Student: A tyrosine, the second of an adjacent pair, anchors this largely helical site on Methanosphaerula palustris cytidylate kinase.

The target reads: MRITISGPPGSGTTSLSKHLAAEHNLKLISAGEVFRQLAREKGMDLAAFGELAENDPSIDLMIDARQKQIATEQDDIIVEGRLSGRMVEQADLRIWLNAPLTCRVGRIAFRDSVTCEEEAMTLTREREASEAKRYMMYYQIDISDLSSYHLVLNTERWSVGQLGLIVNCAIAAVRD

The starting nanobody reads: EVQLVESGGGVVQPGGSLRLSCAASGFPVSEAIMYWYRQAAGIERELIASINPLGLTKYVDSVKGRFTISRDNSENTMYLQMNSLRAEDTGLYYCTANRPIVVRGQRIAVDYWGQGTLVTVSS

This is the structural model for those sequences.
């Protein structure tokens, strides 16, 4: 079983991915974990590796290539990431999580301990615009095109546990 | 120094096959969007196939099912396998690369072009 979980920042992809991985005994593959793995392989602490990545597009490409390689070589996985639904061609279930920007900014501000919501809003919009430009630049992929996803779920309406129940129905249908 | 060198062009009969190669130097082919363009006499260059760093491919409708773009990262080379060639496929074929770099803290895409290799499909 190969599942991809994608969405904009603050949409709840990490929480749902962890929930489903634990419930279904699946291995979770995230871009963050790949980033840490590559930093260790290069003998760099995370701050130094982050600075390298800011100045070298090949690091971005390497992270995505490693994530795709792992997803191609392994079964019984959840691949969490913005591009995972576009890079994992043999996924059984491709899920996009969405939420209104105000909801997502609130989650990001709480998570990152940012007390000014206007600042969090600005940073979030800038990050999303920058990422969308990079995906188009690197891959000619329009991240806003959701046509390849099997499920698009609104995470403002549903708790993590409720999302799990909905996804469990989809998993059962794929297995049937 | 970035270079793209095409090879494999030539004269072939209709229905025949050719394989074009694009040897790249100065950057890994896996780190750019790689393209094949063709230009028939008196016509604008036409994008015919692409392969992105993730290995995802796109084709113009007129070549789908007949042409296959691929790359070999160990040889740093891109290929275009051309089957079932038609007279309309005659033209100059260019290898191009669109490569991200960082200039003054900003990511920009830079285009590189090969010199082209001539394909002639003669009846």
């Amino acid at each position: 079983m190969r599942i991809t979980i994608s969405g904009p920042p603050g949409s709840g992809t990490t929480s749902l991915s962890k929930h489903l991985a634990a419930e279904h005994n699946l291995k979770l593959i995230s871009a963050g974990e790949v980033f840490r793995q590559l930093a260790r392989e290069k003998g760099m602490d995370l701050a130094a590796f982050g600075e390298l990545a800011e100045n070298d597009p090949s690091i971005d490409l390497m992270i995505d290539a490693r994530q795709k390689q792992i997803a191609t070589e392994q079964d019984d996985i959840i691949v969490e990431g913005r591009l995972s639904g576009r890079m994992v061609e043999q996924a059984d279930l491709r899920i996009w999580l969405n939420a209104p920007l105000t909801c997502r900014v609130g989650r990001i501000a709480f998570r990152d301990s940012v007390t000014c919501e206007e600042e969090a809003m600005t940073l979030t919009r800038e990050r999303e615009a920058s990422e969308a430009k990079r995906y188009m630049m690197y891959y000619q992929i329009d991240i806003s095109d959701l046509s390849s996803y099997h499920l698009v779920l609104n995470t403002e309406r549903w708790s993590v546990g409720q999302l799990g129940l909905i996804v469990n129905c989809a998993i059962a249908a794929v297995r049937d | 120094e970035v270079q793209l060198v095409e090879s494999g062009g030539g004269v072939v009969q209709p229905g025949g096959s050719l394989r074009l190669s694009c040897a790249a130097s100065g950057f890994p082919v896996s780190e750019a969007i790689m393209y094949w363009y063709r230009q028939a006499a008196g016509i604008e260059r036409e994008l015919i196939a692409s392969i992105n760093p993730l290995g995802l491919t796109k084709y113009v409708d007129s070549v789908k099912g007949r042409f296959t773009i691929s790359r070999d990262n160990s040889e740093n080379t891109m290929y275009l396998q051309m089957n079932s060639l038609r007279a309309e496929d005659t033209g100059l074929y260019y290898c191009t690369a669109n490569r991200p770099i960082v200039v003054r803290g900003q990511r920009i895409a830079v285009d590189y072009w090969g010199q082209g290799t001539l394909v002639t499909v003669s009846s």

How do they meet?

Tutor: Numbering sequentially along each chain, target Tyr139 touches binder Ile33 in CDR1 and Asn52, Pro53 and Leu54 in CDR2. CDR3 covers target Pro57, Met137 and Tyr138. Every structure and effect here is computed, not measured.

Student: What does S30F+I101V do?

Tutor: Predicted binding is essentially unchanged. Binder position 30 has no persistent contact, and either side chain at 101 grazes target Pro57. Binder Arg107 loses its hydrogen bond to the backbone of target Glu54. The start remains our template, the best design so far.

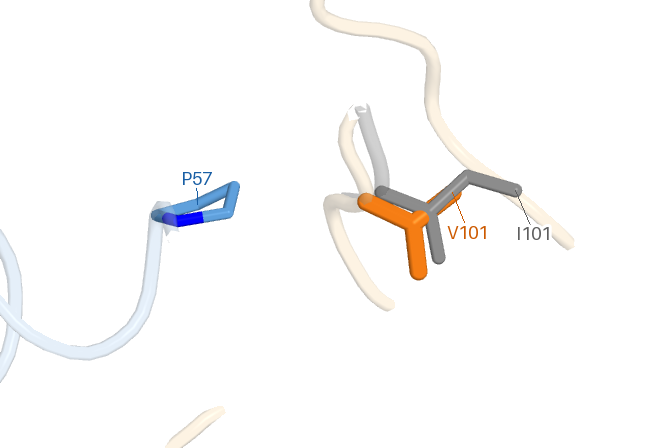
I101V beside target Pro57, with the old side chain gray, the new orange and target residues blue. Only one of the repeated predictions is pictured each time, with dashes for its possible hydrogen bonds; the description keeps to bonds found in a majority of the models.

Student: And P28S+A32P+R104N?

Tutor: This trial is predicted to weaken binding greatly, leaving no reliable pose. None of the original residues, in CDR1 or CDR3, steadily touches the target, so contacts don't explain it. Removing one proline and adding another might reshape CDR1.

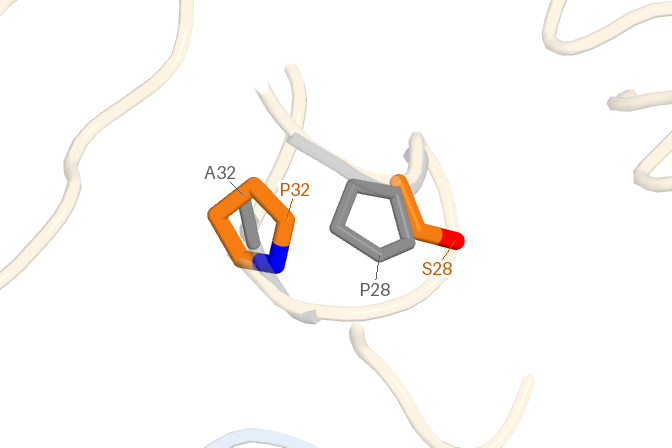
P28S and A32P, with the binders superimposed.

Student: What about N52M+N98I?

Tutor: Binding is predicted to weaken sharply, with no dependable placement. Binder Asn52 rests against target Tyr139 and hydrogen-bonds to its backbone, while binder Asn98 only brushes target Met137. Methionine cannot donate that bond, a plausible but unisolated cause.

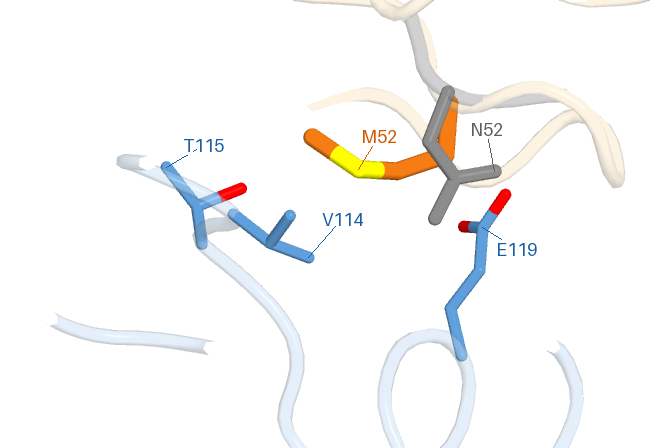
N52M, superimposed, with target Val114, Thr115 and Glu119.

Student: How does L54D+L56R+R107H fare?

Tutor: It is predicted to weaken binding severely, and the pose becomes uncertain. Charges replace the CDR2 leucines lying against target Tyr139 and Glu89. Histidine also probably cannot span binder Arg107's network, including a salt bridge to target Asp60 and hydrogen bonds to target Ala53, Glu54 and Tyr138.

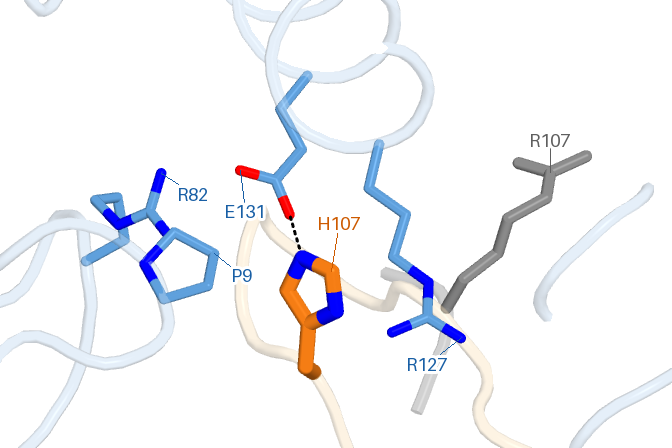
R107H, superimposed, with target Pro9, Arg82, Arg127 and Glu131.

Student: And R107H+A109F?

Tutor: The pair is predicted to weaken binding greatly, with no trustworthy pose even though CDR2 is intact. Both original residues lie against target Met137. Histidine gives up arginine's reach and most of its charge, while phenylalanine may crowd alanine's space.

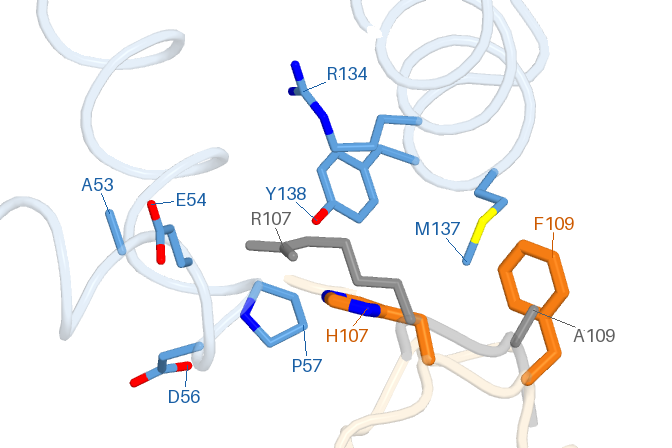
R107H+A109F with target Ala53, Glu54, Arg134, Met137 and Tyr138.

Student: What happens with N52Q+L54Y+I108W?

Tutor: A large weakening is predicted, without a settled pose. Binder Asn52 and Leu54 both touch target Tyr139, and binder Ile108 skims target Met137. Every replacement is bigger, so crowding is possible, and glutamine's extra carbon could misplace the hydrogen-bonding amide.

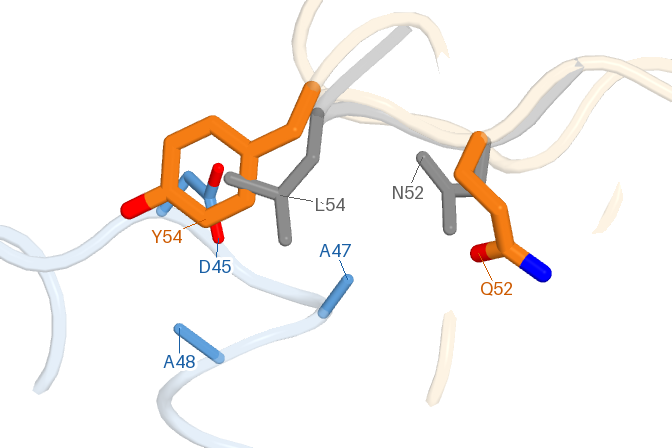
L54Y and N52Q, superimposed, with target Asp45, Ala47 and Ala48.

Student: And P100L+A109N?

Tutor: These replacements are predicted to weaken binding drastically, leaving the new contacts unknown. Binder Pro100 fits against target Pro57, Met137 and Tyr138, and binder Ala109 shares that methionine. Leucine may loosen the loop, while asparagine brings a polar group to a greasy surface.

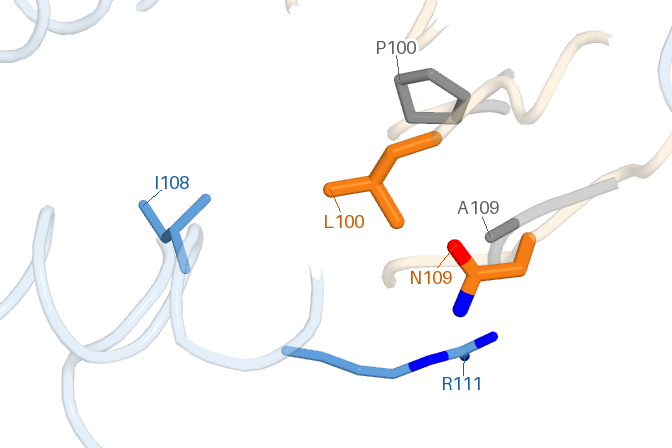
P100L+A109N, superimposed, with target Ile108 and Arg111.

Student: What of N98W+P100I?

Tutor: Again binding is predicted to weaken greatly, with no convincing placement. Isoleucine is nonpolar but lacks the compact ring that meets target Pro57 and Tyr138. Tryptophan adds bulk near target Met137, so either could be responsible.

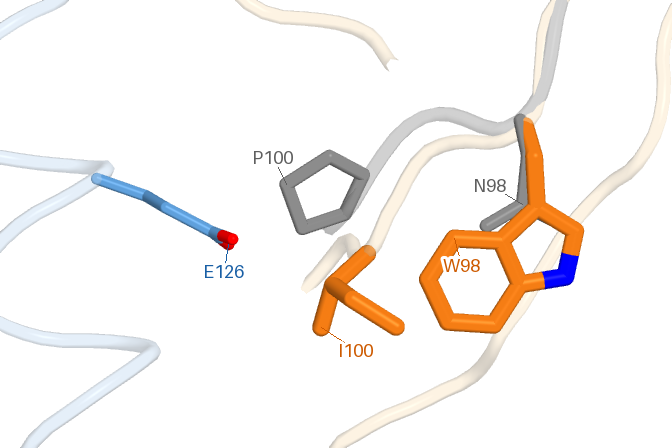
N98W+P100I, superimposed, with target Glu126.

Student: How about S30F+D111S?

Tutor: This is predicted to strengthen binding, and becomes the template. Neither CDR1 position 30 nor CDR3 position 111 holds a target contact before or after, so contacts offer no explanation. S30F appears earlier in a neutral pair, but D111S is not tested alone.

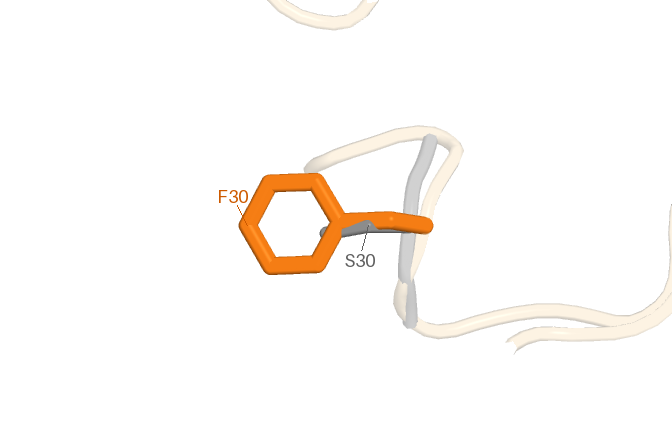
S30F, with no target residue close enough to draw.

Student: And A32P+I108V?

Tutor: Predicted binding stays level, so the template stands. Binder position 32 still lacks a steady contact, and valine at 108 brushes target Met137 as isoleucine does. Binder Arg107 gains packing against target Glu54, while binder Leu56 and Pro100 lose theirs against target Glu89 and Met137, respectively.

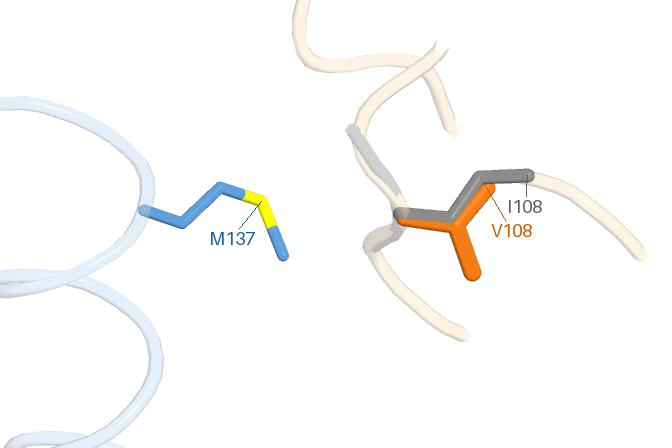
I108V beside target Met137.

Student: What does L56I+I101V+V110L give?

Tutor: No appreciable change is predicted, and nothing carries forward. Binder position 56 trades packing against target Glu89 for glancing contact with target Arg86 and Ile141. In CDR3, position 101 still grazes target Pro57, and 110 has no lasting partner.

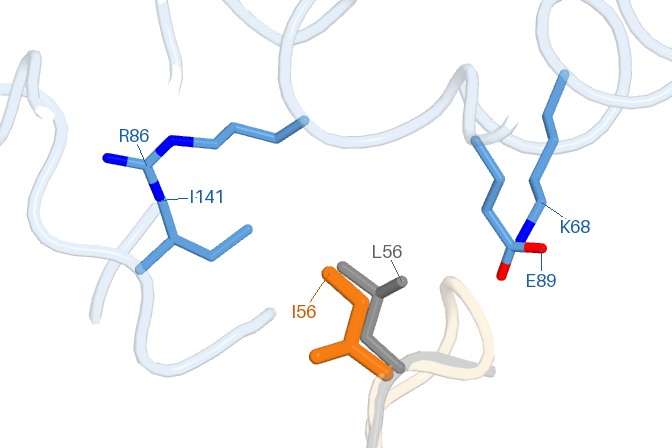
L56I with target Lys68, Arg86, Glu89 and Ile141.

Student: And Y35T+P100W?

Tutor: That trial is predicted to weaken binding severely, with no credible pose. In the template, binder Tyr35 hydrogen-bonds to target Gln140, probably beyond threonine's reach. Tryptophan may also overfill proline's place against target Pro57, Met137 and Tyr138.

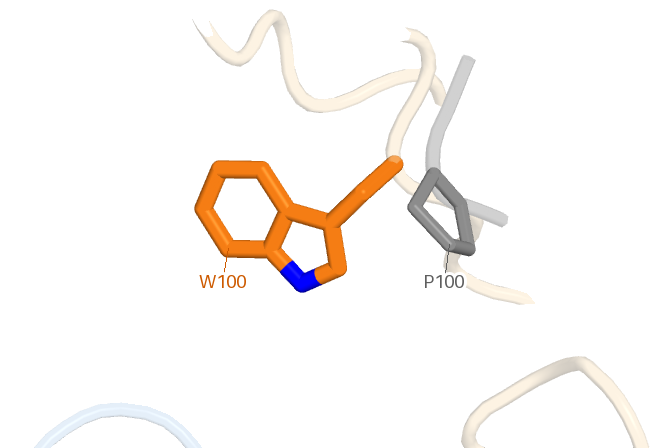
P100W, with the binders superimposed.

Student: What about L56I+V110L?

Tutor: Binding is predicted to weaken greatly, and no reliable pose emerges. Binder Leu56 is peripheral and Val110 has no regular contact, so contacts don't explain this. The same replacements are neutral alongside I101V, suggesting either dependence on context or a fragile prediction.

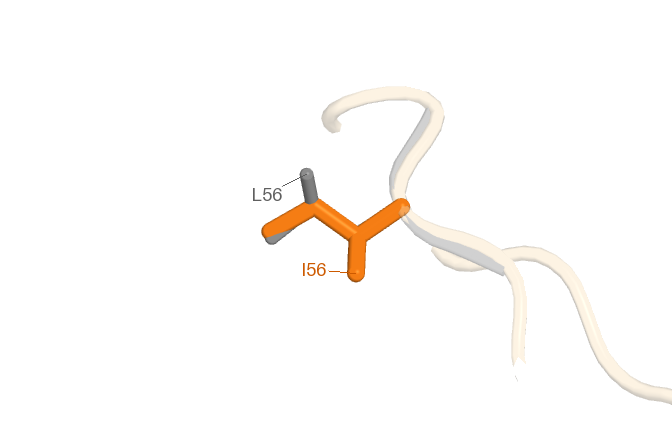
L56I, with the binders superimposed.

Student: And I101V+V103I+Q106E?

Tutor: Together they are predicted to strengthen binding slightly, and all enter the template. Binder Val101 keeps the light touch on target Pro57, while its CDR3 neighbors 103 and 106 remain without stable contacts. A subtle effect on loop shape is conceivable.

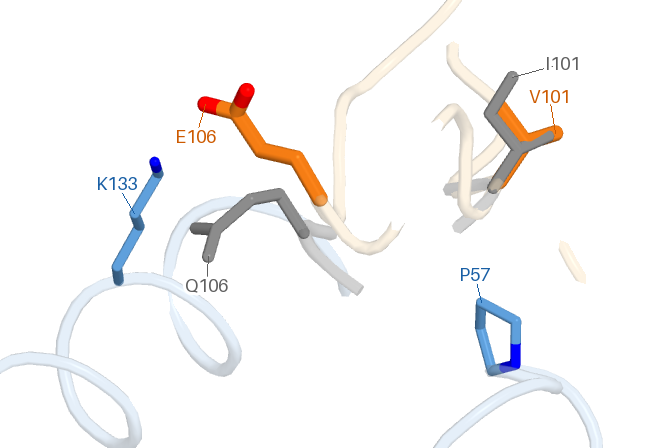
I101V and Q106E with target Pro57 and Lys133.

Student: How does N98K+P100V do?

Tutor: It is predicted to weaken binding. Binder Val100 keeps proline's partners, and Lys98 newly grazes target Gln140. Binder Leu54 gains packing against target Leu83, but binder Arg107 loses it against target Met137. Perhaps proline helps position the loop, though the lysine could also matter.

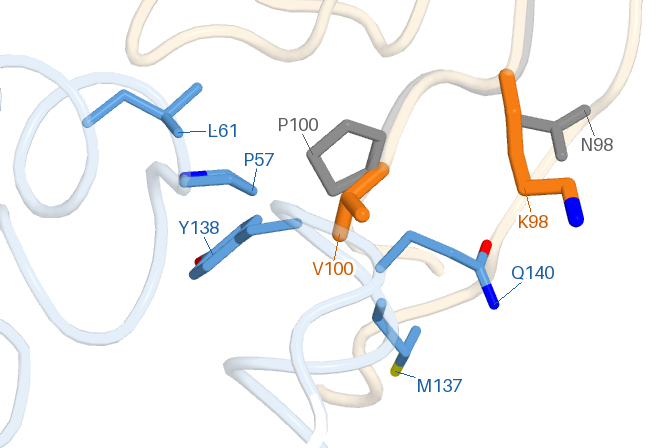
N98K+P100V with target Pro57, Leu61, Met137, Tyr138 and Gln140.

Student: And I33L+L56I+V102Q?

Tutor: The prediction is that they probably weaken binding. Binder Leu33 keeps target Gln140 but loses isoleucine's contacts with Tyr138 and Tyr139, suggesting that branching matters. Binder Ile56 stays marginal, and Gln102 retains valine's contacts with target Asn55 and Pro57. Binder Pro100 and Arg107 gain other packing but both lose target Met137.

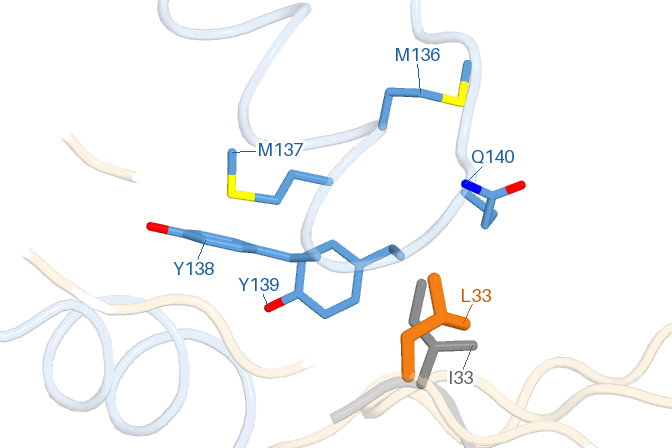
I33L with target Met136 through Gln140.

Student: What about R104N+E106K?

Tutor: This pair is predicted to strengthen binding slightly and joins the template. Neither CDR3 position steadily contacts the target before or after, and binder Arg107 loses its hydrogen bond to the backbone of target Ala53. The contacts leave the gain unexplained.

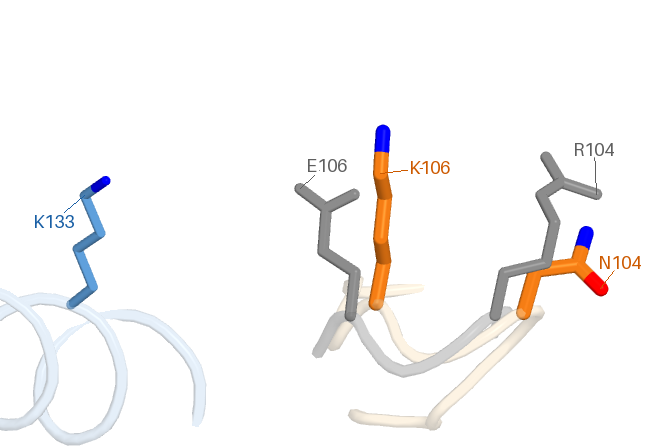
R104N+E106K with target Lys133.

Student: Which design is best overall?

Tutor: The one carrying S30F+I101V+V103I+R104N+Q106K+D111S. Relative to the start, these are predicted to strengthen binding greatly, with moderate confidence in the modelled interface.

It reads: EVQLVESGGGVVQPGGSLRLSCAASGFPVFEAIMYWYRQAAGIERELIASINPLGLTKYVDSVKGRFTISRDNSENTMYLQMNSLRAEDTGLYYCTANRPVVINGKRIAVSYWGQGTLVTVSS

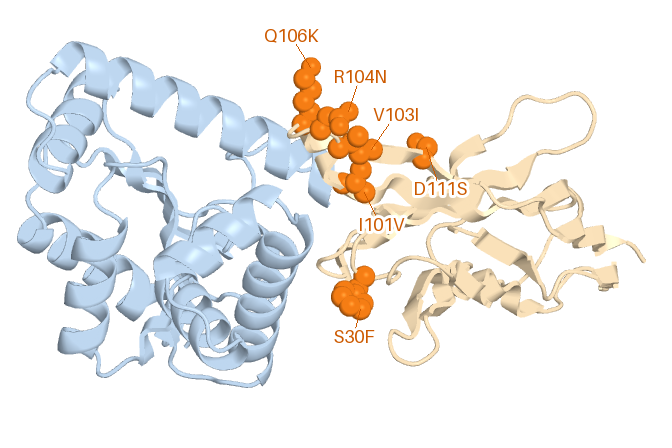
The final complex, target pale blue and binder pale orange, with side chains that differ from the start as orange spheres.

Student: So what does this target want?

Tutor: The predictions favor keeping the original core. Around target Tyr139, that means the binder's branched Ile33, the short amide of Asn52, and nonpolar Pro53 and Leu54, with Glu31 against target Ser58 and Leu61. In CDR3, they favor compact Pro100 and Val102 against target Pro57, and long, hydrogen-bonding Arg107 across target Met137 and Tyr138.

They disfavor combinations that enlarge binder Asn52, put charge or bulk at Leu54, replace Pro100 or shorten Arg107, although none of those replacements is tested alone. The predicted gains come from loop positions that touch the target lightly or not at all.